The surface this binder covered on its target, a flavin-nucleotide-binding protein from Cryptosporangium, was made mostly of beta strands, with a stretch of helix and a few loop residues alongside. Small hydrophobic side chains lay among polar and charged ones, and the binder set two helices against them.

Target sequence: MDTLHRALAALDHHECLALLASVPVGQVVFNARALPEILPVNFRVDGDSVVLSVASGSVLARVSDGTVLAFHADRVDETSRTGWSVTVVGRVSEVTDEAERARIRALPLQSWTSDERDHVLRISAERVTGRRLA

Starting binder: NKKKKKKKKNEELLEEFEKLYKKAFRFFQIMMAELYDKIEKAKDDKDDDDEDKEEKIEFLEFLYDMIEDAAFRFFARLWKAYRELKKELEQ

Folding the sequences together gives this model.
């Protein structure tokens, strides 16, 4: 058994969400005109979901409710010699309820814009996979 | 001064390595999303009988697992390469 195989430990759902909560930026991956695009986003974990704010002019703001998207974050920490990669796959929806939008915007998050025209999107964590390097 | 210049160049090389990794990695993520979408649609297909539906879903789940594993192996290979490159650059 090689060292690489031993380093790739699978993480459960809760561990994956905890790792996501430890970083402020991830990437949404989606098809735009049949080509994969990647968009860096500020995000937060909210229950079993990833919530994010996108500008109304963004290609991501035009993605239909119910579309399956991928969200990804990773970290490599050279000081602690650790690394991890987490992927969330699930359906996107726009948060349109004003009380829920207000709650999400009030989360103690860096970088949330105060622009009320921004779309608040939720990606349901329907499939979550993650692995850690030791 | 010479050490400082070499250290800054090495940091830029490592950052470029990471950028290339992320660009390549997105293709794995999109395949996982597309496979998941196909799996969920297959579950909702009212026209297939249960045995055909189950067989189709099983095949799609197999592909999903293959792609997910390939994605993590790709990440792990690049992480190993990053550590080895960093070690060599610090010598």

The binder's first helix reached the target's V29, P36 and V68, while the second ran past the target's R131, L133 and E78. A script chose mutations, always in the binder, and each mutant was compared with the parent, the best design up to that point. Nothing was tested at the bench, so every structure and every change in binding here is a model's prediction.

The first mutant combined E68→Q, F75→M and A76→Y, and was predicted to bind far more weakly. In the starting binder, E68 formed a salt bridge with the target's R131, F75 lay against the target's D74, W84, S85 and L133, and A76 only grazed the surface. Removing a charge and an aromatic ring together may have cost too much, but the mutant could not be placed reliably, so its contacts were unknown.

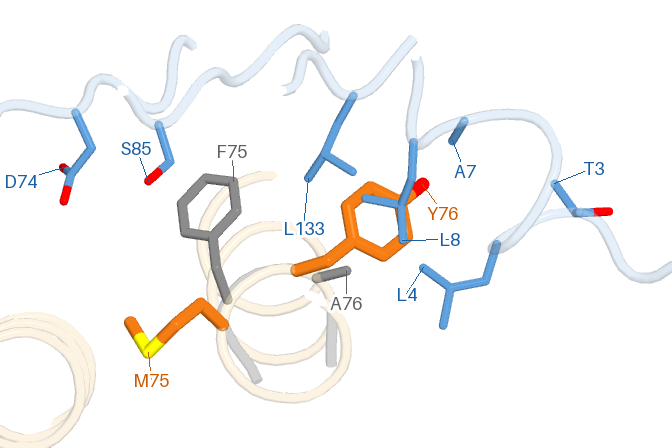
F75→M and A76→Y laid onto the parent's pose near the target's L4, L8, D74 and L133, with old side chains in gray, new ones in orange and target residues in blue. Here and below, any dashes link polar atoms that lie close in one sampled model; a bond that most other predictions lack is treated as absent in the text.

E68→Y, F75→L and K86→N also brought a large predicted loss. These removed the acid facing the target's R131, the ring at binder position 75 and the lysine that paired with the target's E78. Again there was no trustworthy pose in which to see what the replacements did.

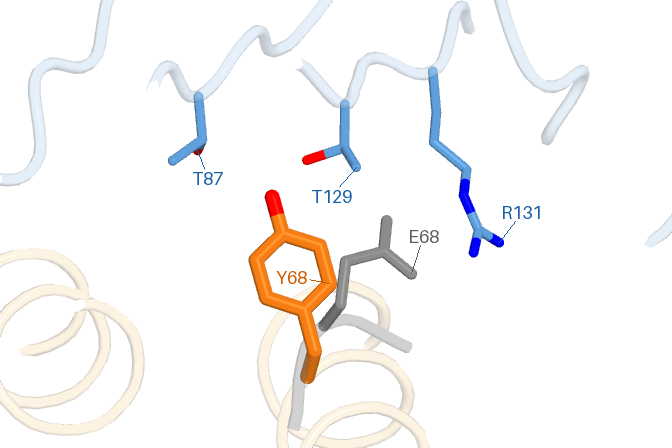
E68→Y laid onto the parent's pose, beside the target's T87, T129 and R131.

With Q29→L, A76→Y and R83→F, the binder was predicted to bind more tightly. L29 gave up the glutamine's hydrogen bonds to the target's H72 and T87 but stayed against its V29. Y76 reached where alanine hardly could, contacting the target's L4, A7, L8 and L133 and hydrogen bonding to the backbone of A134. F83 replaced a positive charge close to the target's R81 with a ring resting on E78 and R81. More buried hydrophobic surface and less repulsion could both have helped, though the credit could not be divided. This mutant became the parent.

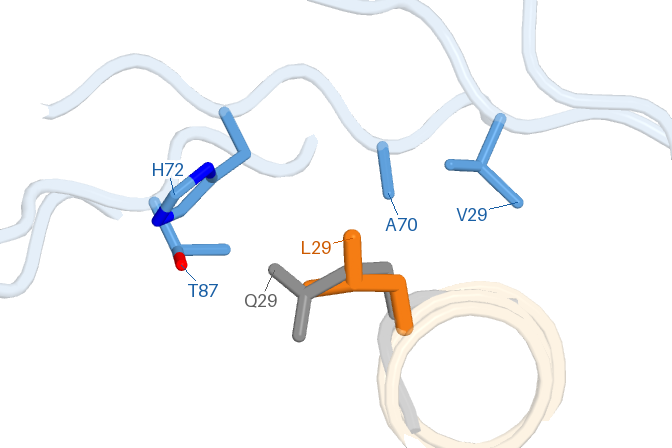
Q29→L among the target's V29, A70, H72 and T87.

F72→D, Y82→R and K86→Q were together predicted to be harmful. The binder's F72 had spread across the target's S85, T129, G130 and R131, whereas the short aspartate touched only R131. Q86 stayed beside the target's E78 without the salt bridge, and R82 added only glancing contact. The uncovered patch of strand was a plausible cause.

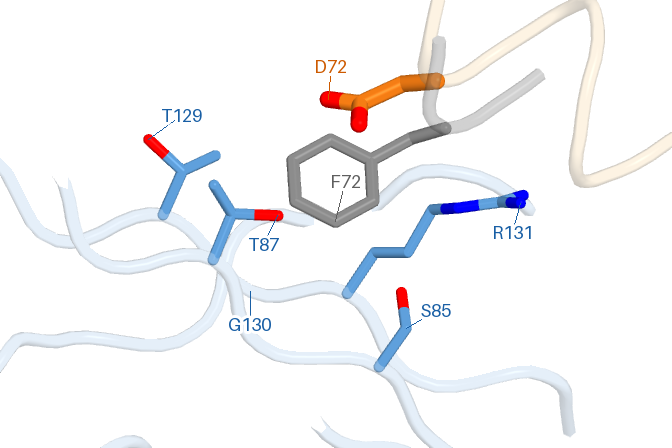
F72→D with the target's S85, T129, G130 and R131.

A mutant carrying A33→V, F72→D and R73→S was predicted to bind more weakly. This time D72 formed a salt bridge with the target's R131, and V33 extended the alanine's contacts to the target's A70. But the ring's broad footprint was gone, and S73 lost the arginine's hold on the target's D2, L4 and L8. The new charge pair apparently could not make up the difference.

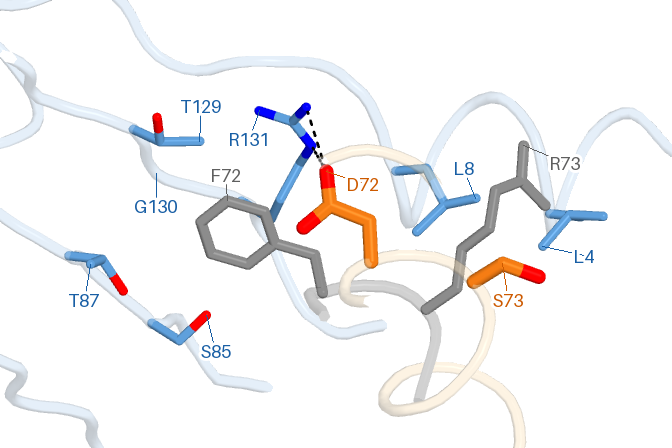
F72→D and R73→S near the target's L4, L8, S85 and R131.

The predicted loss was large for I30→Y, E68→H and F83→K. The binder's I30 had nestled against the target's V29, F30, N31 and P36, and E68 had hydrogen bonded to the target's T129. Tyrosine may have been too bulky for the first site, and K83 put a positive charge back near the target's R81. With no dependable pose, these remained guesses.

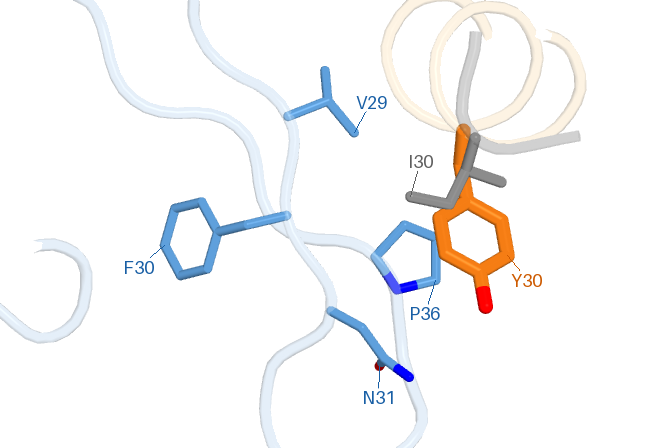
I30→Y beside the target's V29, F30, N31 and P36.

Next came E40→Y, F75→S and F83→N, for a predicted loss. Y40 added a hydrogen bond to the target's R91, but S75 no longer reached the target's D74, S85 or L133, and N83 only brushed E78. Trading two rings for small polar groups probably left too little of the second helix in contact.

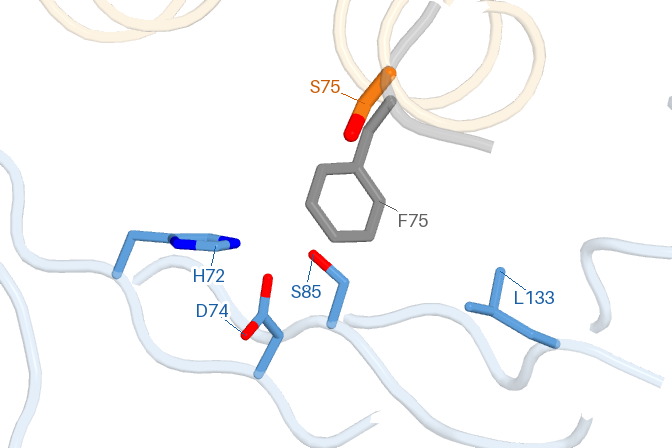
F75→S with the target's H72, D74, S85 and L133.

A33→D, Y76→L and K86→M were predicted to be very harmful, and the mutant found no convincing placement. In the parent, A33 sat against the target's V68 and L69, an unwelcoming spot for a charge. Leucine lacked the reach and hydroxyl of the binder's Y76, and methionine could not form a salt bridge with the target's E78. Any of these could have contributed.

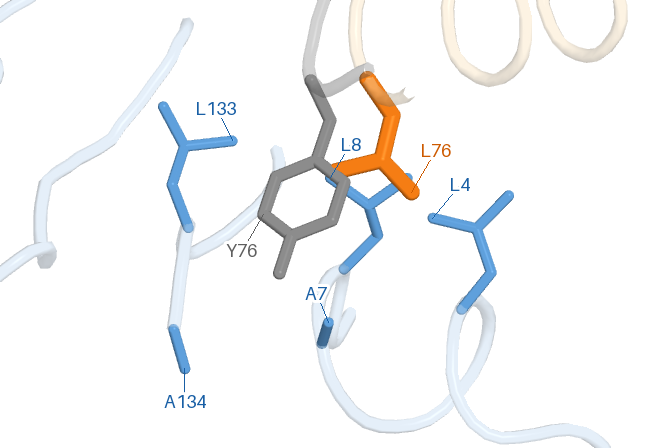
Y76→L laid onto the parent's pose, among the target's L4, A7, L8, L133 and A134.

Y21→S, F27→W and Y36→M left the binder predicted to bind much more weakly. Binder position 21 made no lasting contact before or after, and W27 met the target's P36 just as phenylalanine had. M36 still touched the target's V68, V89, E126 and R127 but lost the tyrosine's hydrogen bond to E126. That bond and the rigid ring behind it were the likeliest explanation, although the visible change was modest for so large a drop.

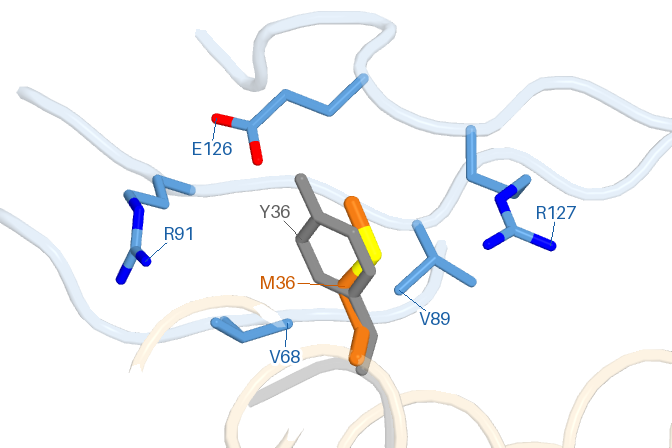
Y36→M with the target's V68, V89, E126 and R127.

The combination of L29→H, Y76→F and F83→Y was predicted to be harmless, with no clear gain either. H29 hydrogen bonded to the target's T87, and Y83 to the backbone of the target's E78. F76 lost the bond to the target's A134 but kept L4, L8 and L133 and also reached G83, W84 and S85. Either aromatic ring seemed to serve at binder positions 76 and 83. The parent stayed.

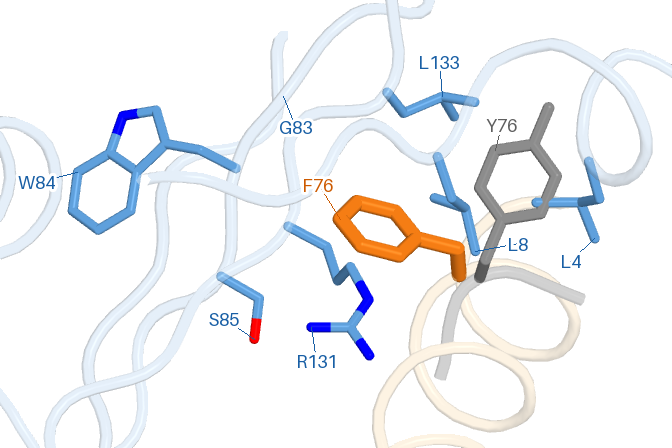
Y76→F with the target's L4, L8, W84, S85 and L133.

Predicted binding was also about unchanged after D69→N, R73→N and R77→E. N69 replaced a salt bridge to the target's R131 with a hydrogen bond. N73 lost the target's D2 and L4 and only skimmed L8, while E77 gave up a faint contact with L4. These charged contacts looked dispensable, at least in this combination, and the parent was retained.

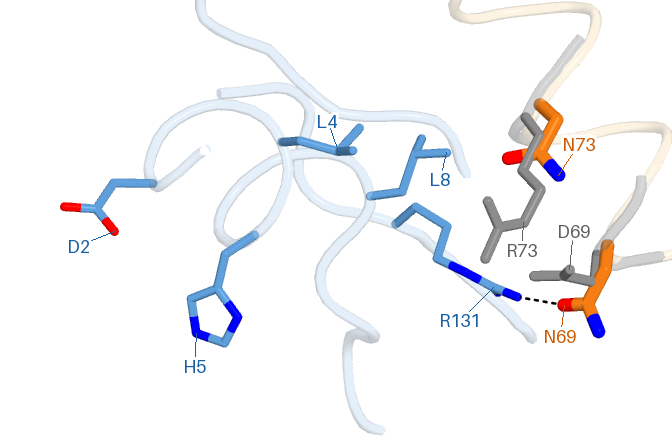
R73→N and D69→N near the target's D2, L4, L8 and R131.

I39→V, E61→P and K86→Y produced a steep predicted loss. The binder's I39 had hardly touched the target, but E61 and K86 had formed salt bridges with the target's R127 and E78. Both pairings were removed, and proline, which cannot donate a backbone hydrogen bond, may have disrupted the second helix. The modelled pose was too uncertain to tell.

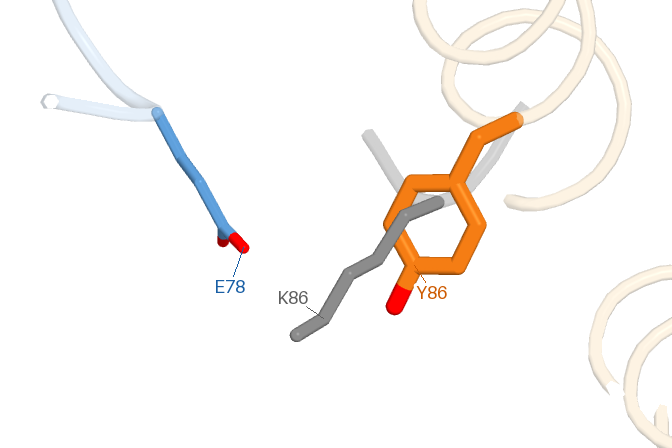
K86→Y beside the target's E78.

The mutant with L29→F, Y64→F and D69→N was predicted to bind far more weakly. F29 touched the target's H72 and T87 as well as V29, F64 stayed on the target's R127, and N69 only grazed R131. Elsewhere, the binder's M32 left the target's V89 and F75 left its D74. The larger ring at position 29 may have shifted the helices, but the contacts did not really account for the size of the loss.

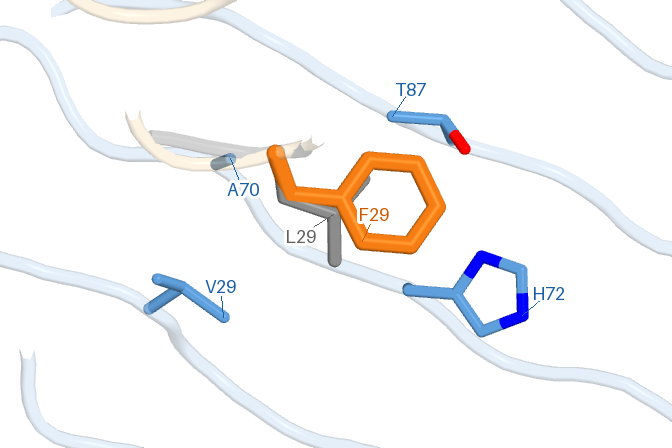
L29→F among the target's V29, A70, H72 and T87.

For E34→S, Y64→Q and F72→E, the prediction was again a large loss. S34 dropped the hydrogen bond to the target's N31, while Q64 gained one to the target's R127. Like aspartate before it, E72 paired with the target's R131 and abandoned S85, T129 and G130. This again suggested that an acid was a poor substitute for the ring there.

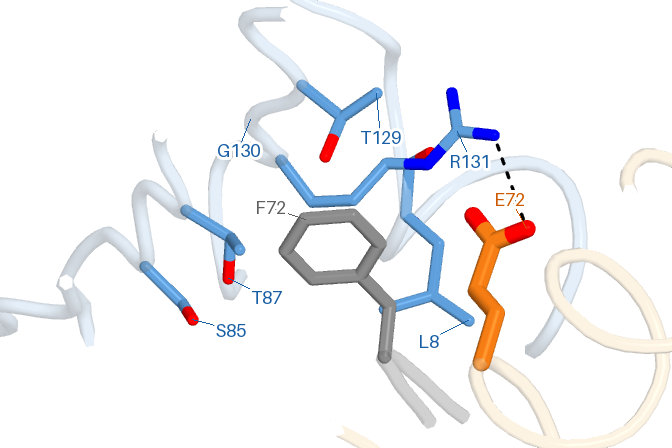
F72→E with the target's S85, T129, G130 and R131.

R26→V, Y36→G and E61→K were predicted to be strongly harmful. V26 kept the arginine's contact with the target's I38. Glycine, however, left only traces of the tyrosine's contact with the target's V68 and V89, and none with E126 or R127. K61 reversed the charge that had paired with R127. Two neighbouring supports thus went at once, and glycine may also have loosened the first helix.

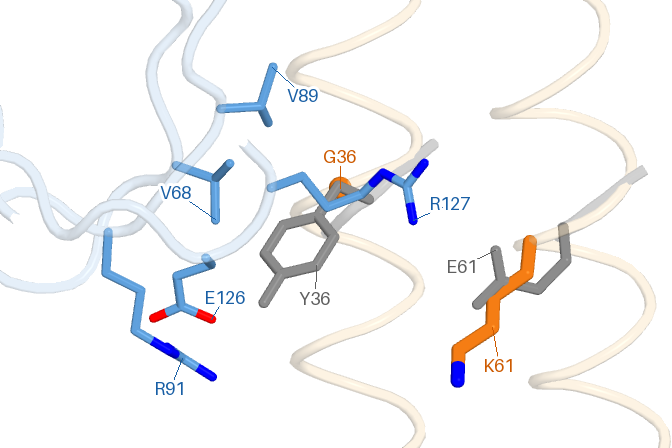
Y36→G and E61→K near the target's V68, V89, E126 and R127.

F25→M, R26→Q and K87→A gave a predicted gain. Where the ring had touched only the target's H72, flexible M25 also reached its Q27 and I38. Q26 kept the target's I38 and added contact with P36, including a hydrogen bond to its backbone. A87 removed a positive charge near the target's R81, and elsewhere the binder's Y21 gained a hydrogen bond to the target's D74. A closer fit and reduced repulsion were both plausible reasons, and all three mutations passed into the new parent.

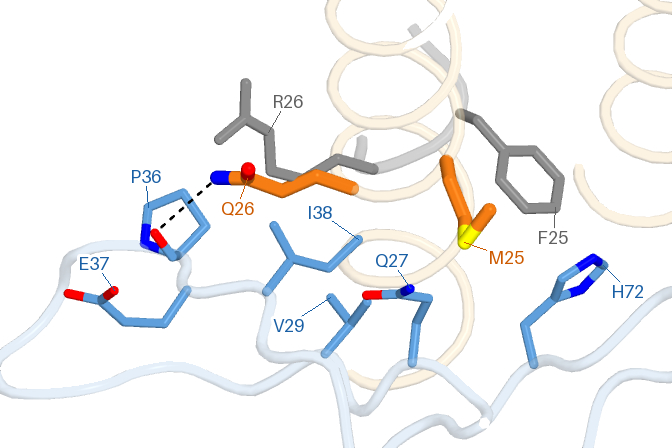
R26→Q and F25→M with the target's Q27, P36, I38 and H72.

Against that parent, L29→M, I30→M and F72→D were predicted to weaken binding. M29 exchanged the target's T87 for A70 and F71, and M30 kept the isoleucine's partners. D72 once more reduced a broad contact to a pairing with the target's R131. The binder's M25 also slipped off the target's Q27 and I38, so the missing ring may have been only part of the cause.

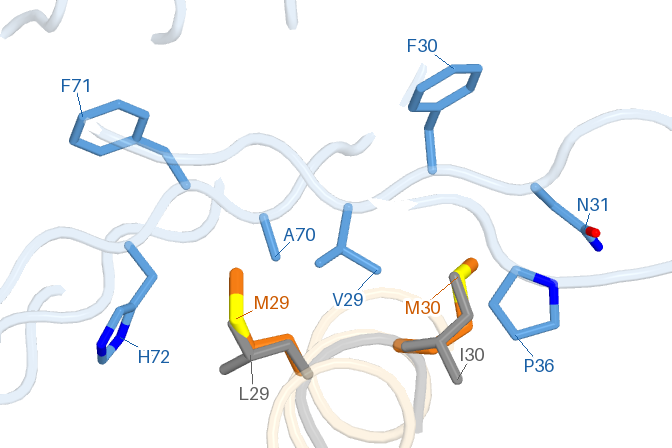
L29→M and I30→M near the target's V29, P36, A70 and H72.

A large predicted loss followed E12→K, Y36→M and W79→M. Binder position 12 had no stable contact in either form. M36 held on to the target's V68, V89 and R127 but lost E126 entirely, while M79 kept the target's V76 and L133 but lost D74. As with the earlier methionine at position 36, a flexible chain seemed unable to stand in for a ring that could also hydrogen bond.

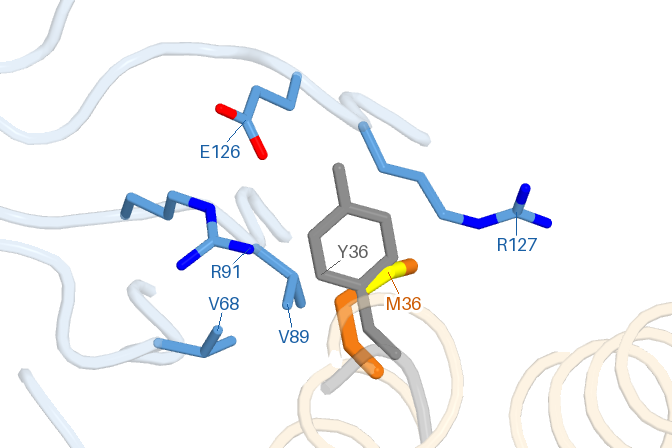
Y36→M with the target's V68, V89, E126 and R127.

With I30→V, W79→I and K86→H, the binder was predicted to bind more weakly. V30 no longer reached the target's N31. I79 kept only the target's V76, losing D74 and L133, and H86 gave up the salt bridge to the target's E78. Each replacement had a shorter reach, and the small losses probably added up.

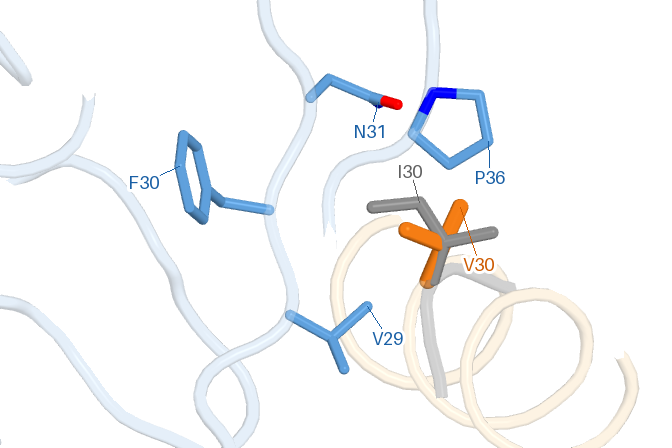
I30→V beside the target's V29, F30, N31 and P36.

The best design overall carried Q29→L, A76→Y and R83→F together with F25→M, R26→Q and K87→A. It was predicted to bind far more tightly than the starting binder, and its interface was modelled with confidence.

Final binder: NKKKKKKKKNEELLEEFEKLYKKAMQFFLIMMAELYDKIEKAKDDKDDDDEDKEEKIEFLEFLYDMIEDAAFRFFYRLWKAYFELKAELEQ

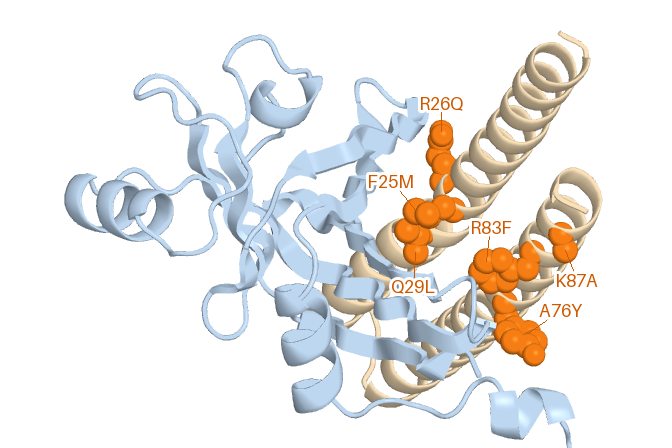
The final complex, with the target in pale blue, the binder in pale orange and the side chains that differ from the start as orange spheres.

Because mutations always came in groups, the preferences at single positions are inferences. On the binder's first helix, the predictions favored tyrosine at 36, covering the target's V68 and V89 while hydrogen bonding to E126, and isoleucine at 30, against the target's V29 to N31 and P36. Methionine at 25 and glutamine at 26 suited the area around the target's I38. Position 29 accepted leucine or histidine, whereas mutants with phenylalanine or methionine there fared worse.

On the second helix, the predictions favored a row of aromatics: phenylalanine at 72 across the target's S85 and T129 to R131, phenylalanine at 75, tyrosine or phenylalanine at 76 against the target's L4, L8 and L133, tryptophan at 79 over its V76, and either ring at 83 beside its E78. They also favored keeping the binder's E61, E68 and K86, which met the target's R127, T129 and E78. They argued against positive charges near the target's R81, glycine or proline at contact positions in the helices, and giving up a well-seated ring for a salt bridge.